Side-chain replacements in an antibody Fv against HxsD

The target is HxsD, a His-Xaa-Ser system protein from Sphingomonadaceae, or possibly one domain of it. The site is an exposed strand, together with the hairpin turn that follows it and the helix alongside. All the structures and binding outcomes here are computed predictions, and none has been measured experimentally.

The target sequence: MTIATGDARTVTLSRAAFSVDAAKRAAYALMARFDVDVAVVGDDLVCSLLPANATISMETAERDFRREVIDQDLRISIEERTAPYRDAILGLAFSRTGLQDG

The starting Fv: VH: EVQLVESGGGLVQPGRSLRLSCTASGFTLTNSVVSWVRQAPGKGLEWVAEIKNKADNYHTEYAESVKGRFTISRDDSKSIVYLQMNSLRTEDTALYYCTRYPSIRVGRLTITNRDEEVWGKGTTVTVSS VL: DIQMTQSPSSVSASVGDRVTITCRASQSISSRLNWYQQKPGKAPKLLIYAASSLLSGVPSRFSGSGSGTDFTLTISSLQPEDFASYFCQQYYSGPKTFGGGTKVEME

Predicted complex (target, then binder):
């Protein structure tokens, strides 16, 4: 049985839950296995998954993509939670010189 | 303001040619996928032709009803898309719209934004003997 | 070419009514179907992309569903500004064909 290349699987993600960046990171992480096109549509990201070779099932591609988006979103959230502490440390360093009140 | 403006419509006899132009105001067409859609008086919408941007090698596609007679092209330096219509027939009589949405390609990833789809007001082509 | 069959061709309705419009593709198009609204004398406006995703600014009373060959557009409670023509369009392959349209008019 041959999987037709025009039968790309559509995965719709809520932009309230996932960013464009999370979808981009997930698409990049999985590009050896399938291609991903991302459309921004209102509150949705509409992702089209097209297998890079004929042996990948669309169900597997969808499951792996959804899992990767969740992983990348968590990774982004961790980055955001730690970024204020890094900036606060740098701010203290600059404030001791008086330049930040300038 | 963001808008598309079509021009070049008119009244012509069957067998003649017209060239339509689609120009952008308030943005450039360089990253756009551009399509022509027509609507005969009192009828529905008919997709006519599409041209991709440079990232997709300016690939074109045509409705079967116009293939071989119409040619879509673009000049990114002037931010203009054209529809050359040869061997016109009475059934080509319609209001011709151009429409676009932005699309960019990063490696194998394509990103489009459908919220930024824009339509012109159309230009009328009448083919009558 | 993929043919899109849309029904009904017209519907008379009152403000507050639930309106359902259907679109059938001649072959599977996955979920690659758009819905457009067109008011008299105006250009079409994309309402729904990929069967169910609403564009920015489209009221939540509009919804789309379906995949494969059968699709629906629903207006849950018709408003005065919703009297218009509606078109489906497939973007699965080849020419991106439209359905024949459905005119929603005031009873």
């Amino acid at each position: 049985m041959t999987i037709a290349t025009g039968d790309a699987r559509t995965v719709t993600l809520s932009r309230a839950a996932f960013s464009v960046d999370a979808a981009k990171r997930a698409a990049y992480a999985l590009m050896a296995r399938f291609d991903v096109d991302v459309a921004v549509v209102g509150d949705d990201l509409v992702c089209s998954l097209l297998p890079a070779n004929a042996t990948i099932s669309m169900e597997t591609a969808e499951r792996d993509f959804r899992r990767e988006v969740i992983d990348q979103d968590l990774r982004i959230s961790i980055e955001e939670r730690t970024a204020p502490y890094r900036d606060a440390i740098l701010g203290l360093a600059f404030s001791r010189t008086g330049l930040q009140d300038g | 303001e963001v808008q598309l403006v079509e021009s070049g419509g008119g009244l012509v006899q069957p067998g003649r040619s017209l060239r339509l132009s689609c120009t952008a105001s308030g943005f450039t067409l360089t990253n756009s996928v551009v399509s022509w859609v027509r609507q005969a008086p009192g009828k529905g919408l008919e997709w006519v032709a599409e041209i991709k941007n440079k990232a997709d090698n300016y690939h074109t596609e045509y409705a079967e009803s116009v293939k071989g007679r119409f040619t879509i092209s673009r000049d990114d330096s002037k931010s203009i898309v054209y529809l050359q219509m040869n061997s016109l027939r009475t059934e080509d009589t319609a209001l011709y719209y151009c429409t676009r949405y932005p699309s960019i390609r990063v490696g194998r990833l394509t990103i489009t934004n459908r919220d930024e789809e824009v339509w012109g007001k159309g230009t009328t082509v009448t083919v009558s003997s | 070419d993929i043919q899109m069959t849309q029904s009904p061709s017209s519907v008379s309705a009152s403000v507050g009514d639930r309106v359902t419009i259907t679109c059938r593709a001649s072959q599977s198009i996955s979920s690659r179907l758009n819905w457009y609204q067109q008011k008299p004398g105006k250009a079409p406006k994309l309402l729904i992309y990929a069967a169910s995703s609403l564009l920015s600014g489209v009221p939540s009373r509009f919804s789309g569903s379906g995949s494969g060959t059968d699709f629906t557009l629903t207006i849950s409670s018709l408003q005065p500004e919703d009297f218009a023509s509606y078109f489906c369009q497939q973007y699965y392959s080849g020419p991106k064909t439209f359905g024949g349209g459905t005119k929603v008019e005031m009873e």

Numbering runs sequentially along each chain, without an antibody scheme. In the starting model, heavy CDR-H3 lies along the target strand and pairs with the backbone of V38 and V40, while the light chain covers the hairpin around target V41 and V46. Each trial modifies the parent, meaning the best design so far.

The first trial is heavy N113I + light R32G. The asparagine rests against target V40 and the arginine against target A8. This variant is expected to show far weaker binding than the parent. It has no reliable pose, so there are no new contacts to inspect, and either replacement could be responsible.

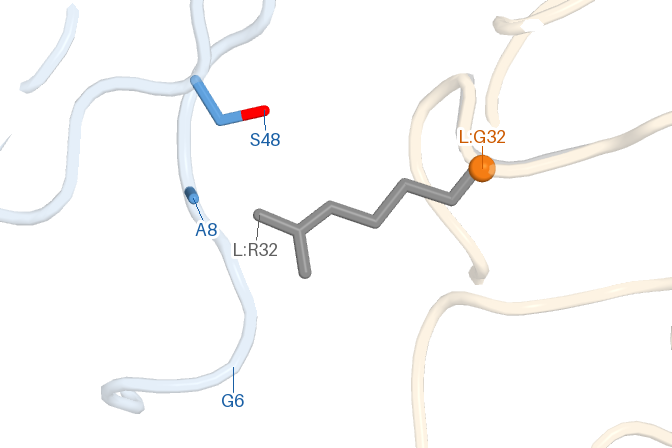
Light R32G laid onto the parent's pose near target G6, A8 and S48, with the old side chain gray, the new one orange and target residues blue. Only one of the repeated predictions is pictured each time, with dashes for its possible hydrogen bonds; a bond that most other predictions lack is treated as absent in the text.

Next is heavy I111W + light Y92N. The isoleucine touches target K24, and the tyrosine lies on target G6 and D7, hydrogen bonding to the G6 backbone. In terms of predicted binding, the pair is a large step backward. The Fv cannot be placed with confidence. Crowding by tryptophan and loss of the tyrosine ring are both plausible causes.

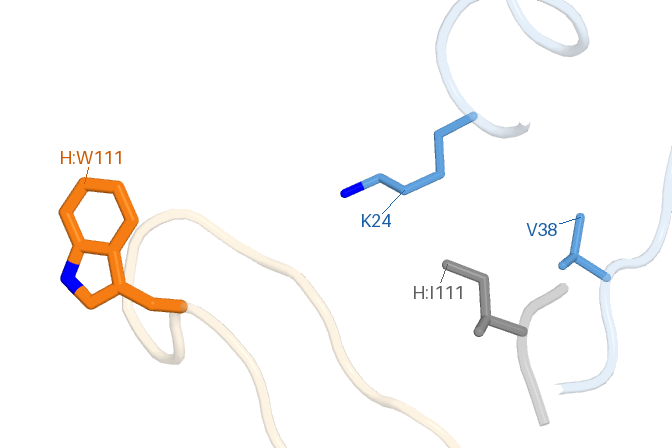
Heavy I111W laid onto the parent's pose, with target K24 and V38.

Heavy T112S changes a residue whose backbone pairs with target V38 and V40. In this variant, the binder's modelled hold on the target is far weaker, and no dependable pose emerges. Threonine's branching generally favors a strand, which may matter in this particular parent, but backbone contacts alone do not explain such a cost for one methyl group.

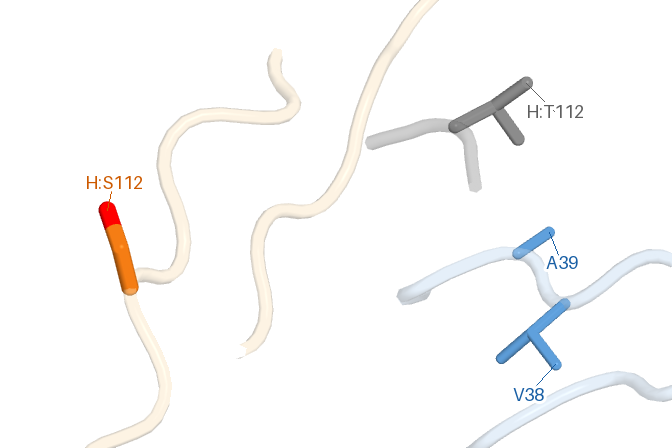
Heavy T112S laid onto the parent's pose, with target V38 and A39.

Heavy L109W + light Y49W enlarges a leucine touching target K24 and V36 and a framework tyrosine covering target A39, V41 and V46. The variant is predicted to bind more weakly than the parent. Light W49 keeps the same partners, while heavy W109 meets target A27, Y28, M31, D35 and V36. Heavy T110 trades its packing on target D37 for a hydrogen bond, and heavy D115 and light A50 lose their packing on the hairpin. The added bulk may be displacing these neighbors.

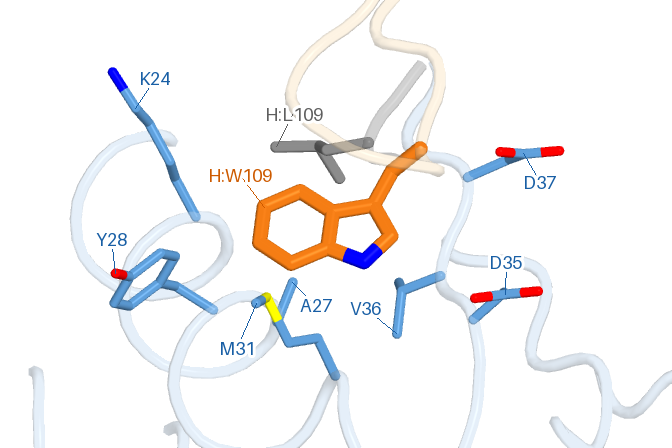
Heavy L109W among target K24, A27, Y28, M31 and V36.

In light S31N + S52K, the first serine only grazes target T10 and the second has no regular partner. For computed binding this is an improvement, and the pair is carried forward. Light N31 packs against target T10 and hydrogen bonds to it, while light K52 finds no lasting contact. The amide's longer reach is a plausible explanation, although neither replacement is tested alone.

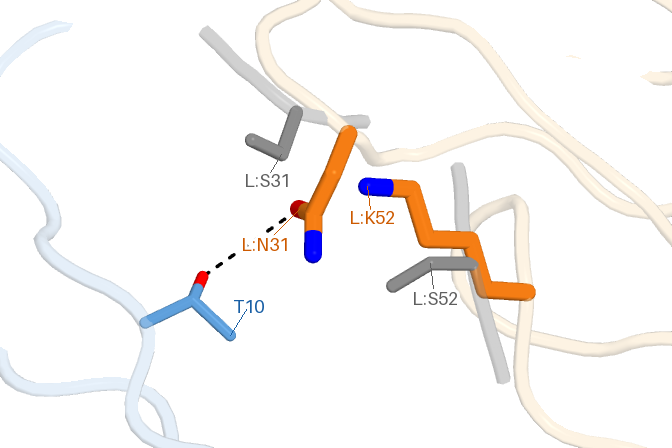
Light S31N + S52K, with target T10.

Heavy S32D + light Y49A alters a serine outside the interface and removes the ring over target A39, V41 and V46. The binder's predicted hold is essentially unchanged, and the parent stays. The pose shifts, with light A49 touching only target V41. Heavy D115 and light N31 lose packing, but light R32 gains a hydrogen bond to target S48, which may partly offset the losses.

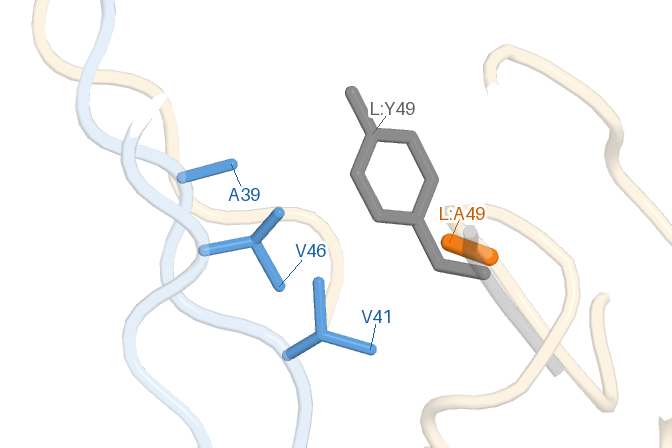
Light Y49A, with target A39, V41 and V46.

Heavy D115Q replaces an aspartate that leans on target V41 and hydrogen bonds to the backbone of G42, at the turn. The variant is expected to bind far more weakly than the parent. Glutamine keeps the hydrogen bond but leaves V41. That is a small change in contacts for so large a drop, so the aspartate's charge or short reach may matter too.

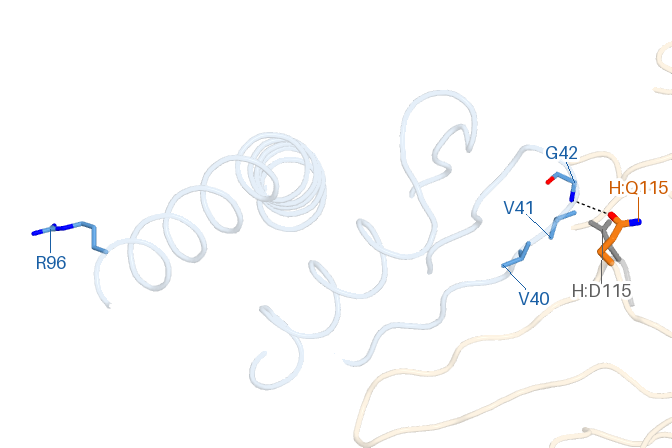
Heavy D115Q, with target V40, V41, G42 and R96.

Heavy V106R + T112S changes a valine resting on target Y28 and the threonine paired with target V38 and V40. In predicted binding, this improves on the parent, and both replacements are kept. Heavy S112 preserves the backbone pairing, while heavy R106 has no consistent partner in this model. The contacts do not explain the gain. Since T112S fares badly alone in the starting design, its effect seems to depend on the surrounding sequence.

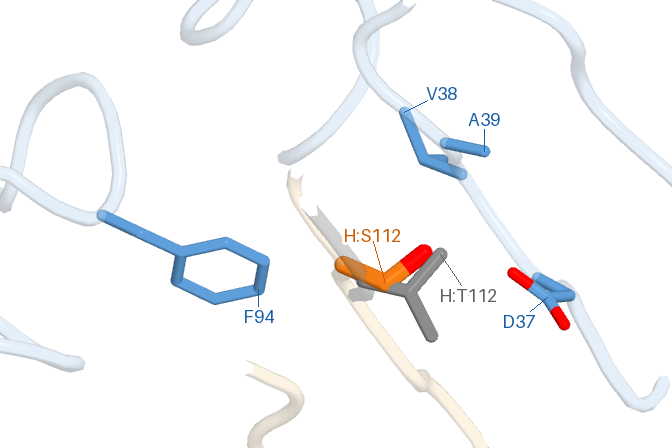
Heavy T112S, with target D37, V38, A39 and F94.

Next comes heavy R108T + D115Y. The arginine lies against target M31 and D35 and pairs with the V36 backbone, while the aspartate holds target V41 and G42. The modelled hold of this variant is far weaker. Yet heavy T108 hydrogen bonds to the backbone of target M31, F34 and V36, and heavy Y115 pairs with target V40 and covers V41 and G42. The light chain gains some contacts, while packing on target T10, V46 and L99 is lost. The new hydrogen bonds apparently cannot make up for the lost packing or charges.

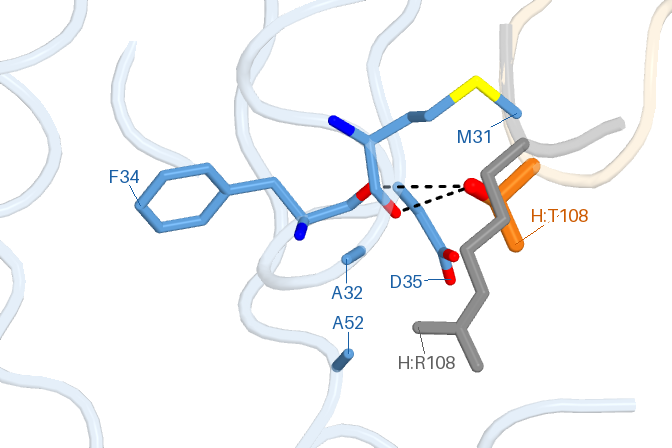
Heavy R108T, with target M31, F34, D35 and A52.

Heavy D115I puts a branched hydrocarbon in place of the aspartate at target V41 and G42. It is expected to give far weaker binding than the parent. The pose is too uncertain to read, but isoleucine's side chain cannot hydrogen bond, and it probably suits the turn's exposed backbone poorly.

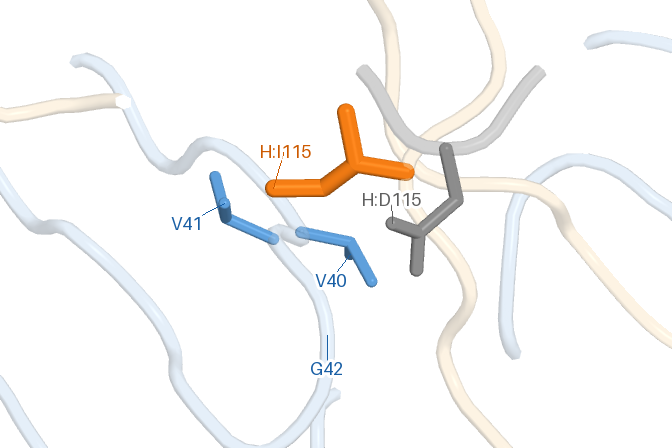
Heavy D115I laid onto the parent's pose, with target V40, V41 and G42.

Heavy T28A + S103I changes residues that just brush target D101 and L99, respectively. In terms of computed binding, this is a large step backward. The pose moves, neither new residue keeps a contact, and heavy P102 and I104 both come off target L99. Position 103 may help set the loop's shape, though T28A could also contribute.

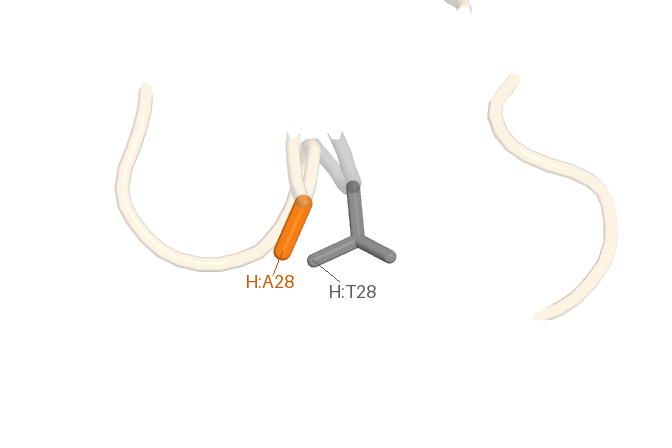
Heavy T28A, with the parent laid onto the variant's pose.

Heavy D115E + light S56T lengthens the acid at target V41 and G42 and adds a methyl to a serine that skims G42. The binder's predicted hold is weaker. Light T56 still only skims G42, and heavy E115, like glutamine, keeps the hydrogen bond but loses V41. The milder penalty than with glutamine suggests that negative charge helps and that aspartate's length fits better, although the light-chain replacement clouds the comparison.

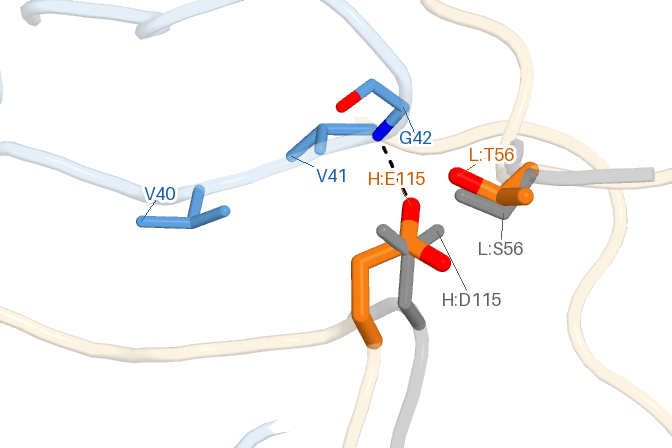
Heavy D115E + light S56T, with target V40, V41 and G42.

In heavy L109D + N113F, the parent's leucine sits against target A27, Y28 and V36, and its asparagine against V40. The variant is expected to bind far more weakly, and it yields no trustworthy pose. A carboxylate would probably be costly in that nonpolar patch, but the phenylalanine may share the blame.

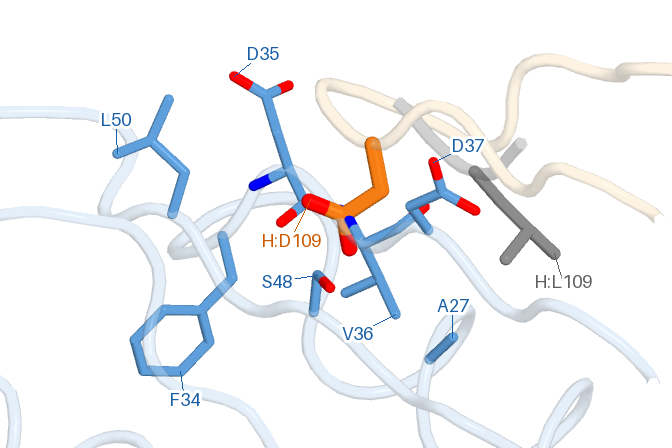
Heavy L109D laid onto the parent's pose, with target A27, F34, D35 and V36.

Heavy L109V shortens the same leucine on target A27, Y28 and V36. For predicted binding it is an improvement, and it becomes the parent. Valine keeps A27 and Y28 and exchanges V36 for M31, while heavy R108 gains target A52. A compact, strand-favoring hydrophobic residue probably lets the loop settle more comfortably beside the helix.

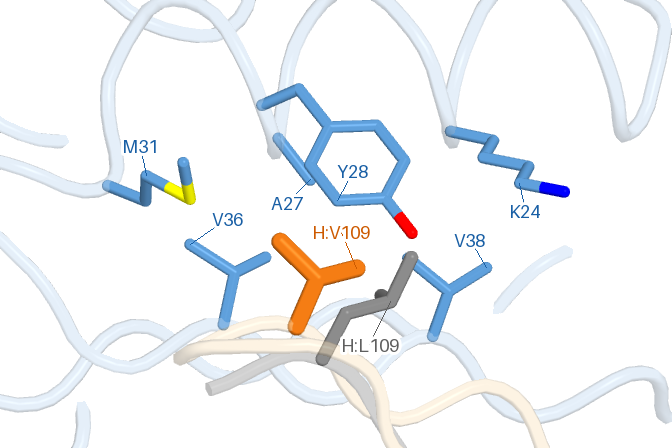
Heavy L109V among target A27, Y28, M31 and V36.

Heavy T110F + N113I changes a threonine that pairs with target V36 and V38 and touches D37, plus the asparagine on V40. In this variant the modelled hold is weaker. Heavy F110 reaches target T2 but loses the V36 pairing, heavy I113 scarcely meets V40, and heavy R108 leaves target A52. Heavy D115 picks up target V41 and light R32 picks up A4, but these gains seem not to repay the loosened strand.

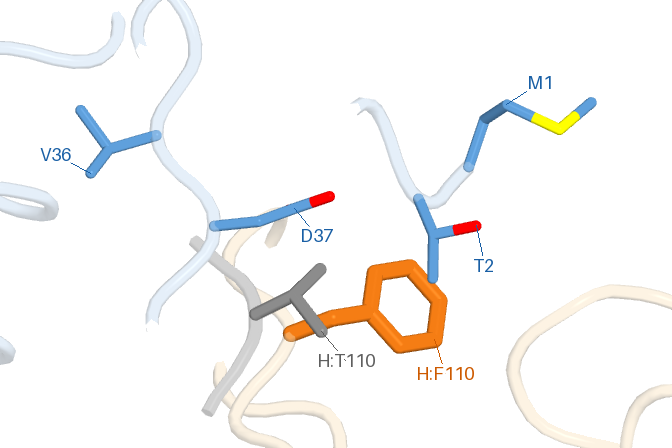
Heavy T110F, with target M1, T2, V36 and D37.

The best design overall carries heavy V106R + L109V + T112S and light S31N + S52K. It is predicted to bind far better than the start, with a confidently modelled interface.

Its sequence: VH: EVQLVESGGGLVQPGRSLRLSCTASGFTLTNSVVSWVRQAPGKGLEWVAEIKNKADNYHTEYAESVKGRFTISRDDSKSIVYLQMNSLRTEDTALYYCTRYPSIRRGRVTISNRDEEVWGKGTTVTVSS VL: DIQMTQSPSSVSASVGDRVTITCRASQSISNRLNWYQQKPGKAPKLLIYAAKSLLSGVPSRFSGSGSGTDFTLTISSLQPEDFASYFCQQYYSGPKTFGGGTKVEME

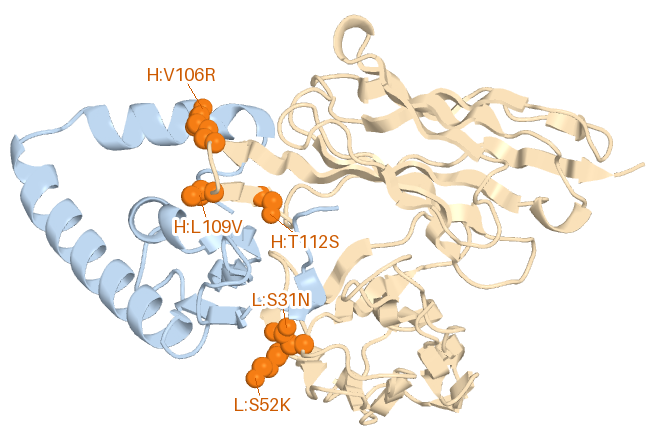
The final complex, with the target pale blue, the binder pale orange and side chains that differ from the start as orange spheres.

The predictions favor a CDR-H3 that extends the target's sheet, with the backbones of heavy 108, 110, 112 and 114 pairing along target V36, V38 and V40. Toward the helices they favor aliphatic side chains: valine at heavy 109 against target A27, Y28 and M31, and isoleucine at heavy 111 against K24, V38 and F94. At one end, heavy R108 forms a salt bridge with target D35. At the other, heavy 115 prefers a short acid for the G42 backbone, and every variant without that aspartate does worse.

Around this core, the best model has heavy R106 on target Y28, heavy N113 on V40 and heavy P102 on L99. Light Y49, S53 and L55 cover the hairpin, though the tyrosine ring appears dispensable in one paired trial. Target T10 takes a polar partner, here light R32 rather than N31.

The predictions argue against large aromatics at heavy 109 to 111, an acid at 109 and hydrophobic replacements at 113, though all of that evidence comes from paired replacements. They support serine at heavy 112 only in the company of heavy R106 and light N31 and K52.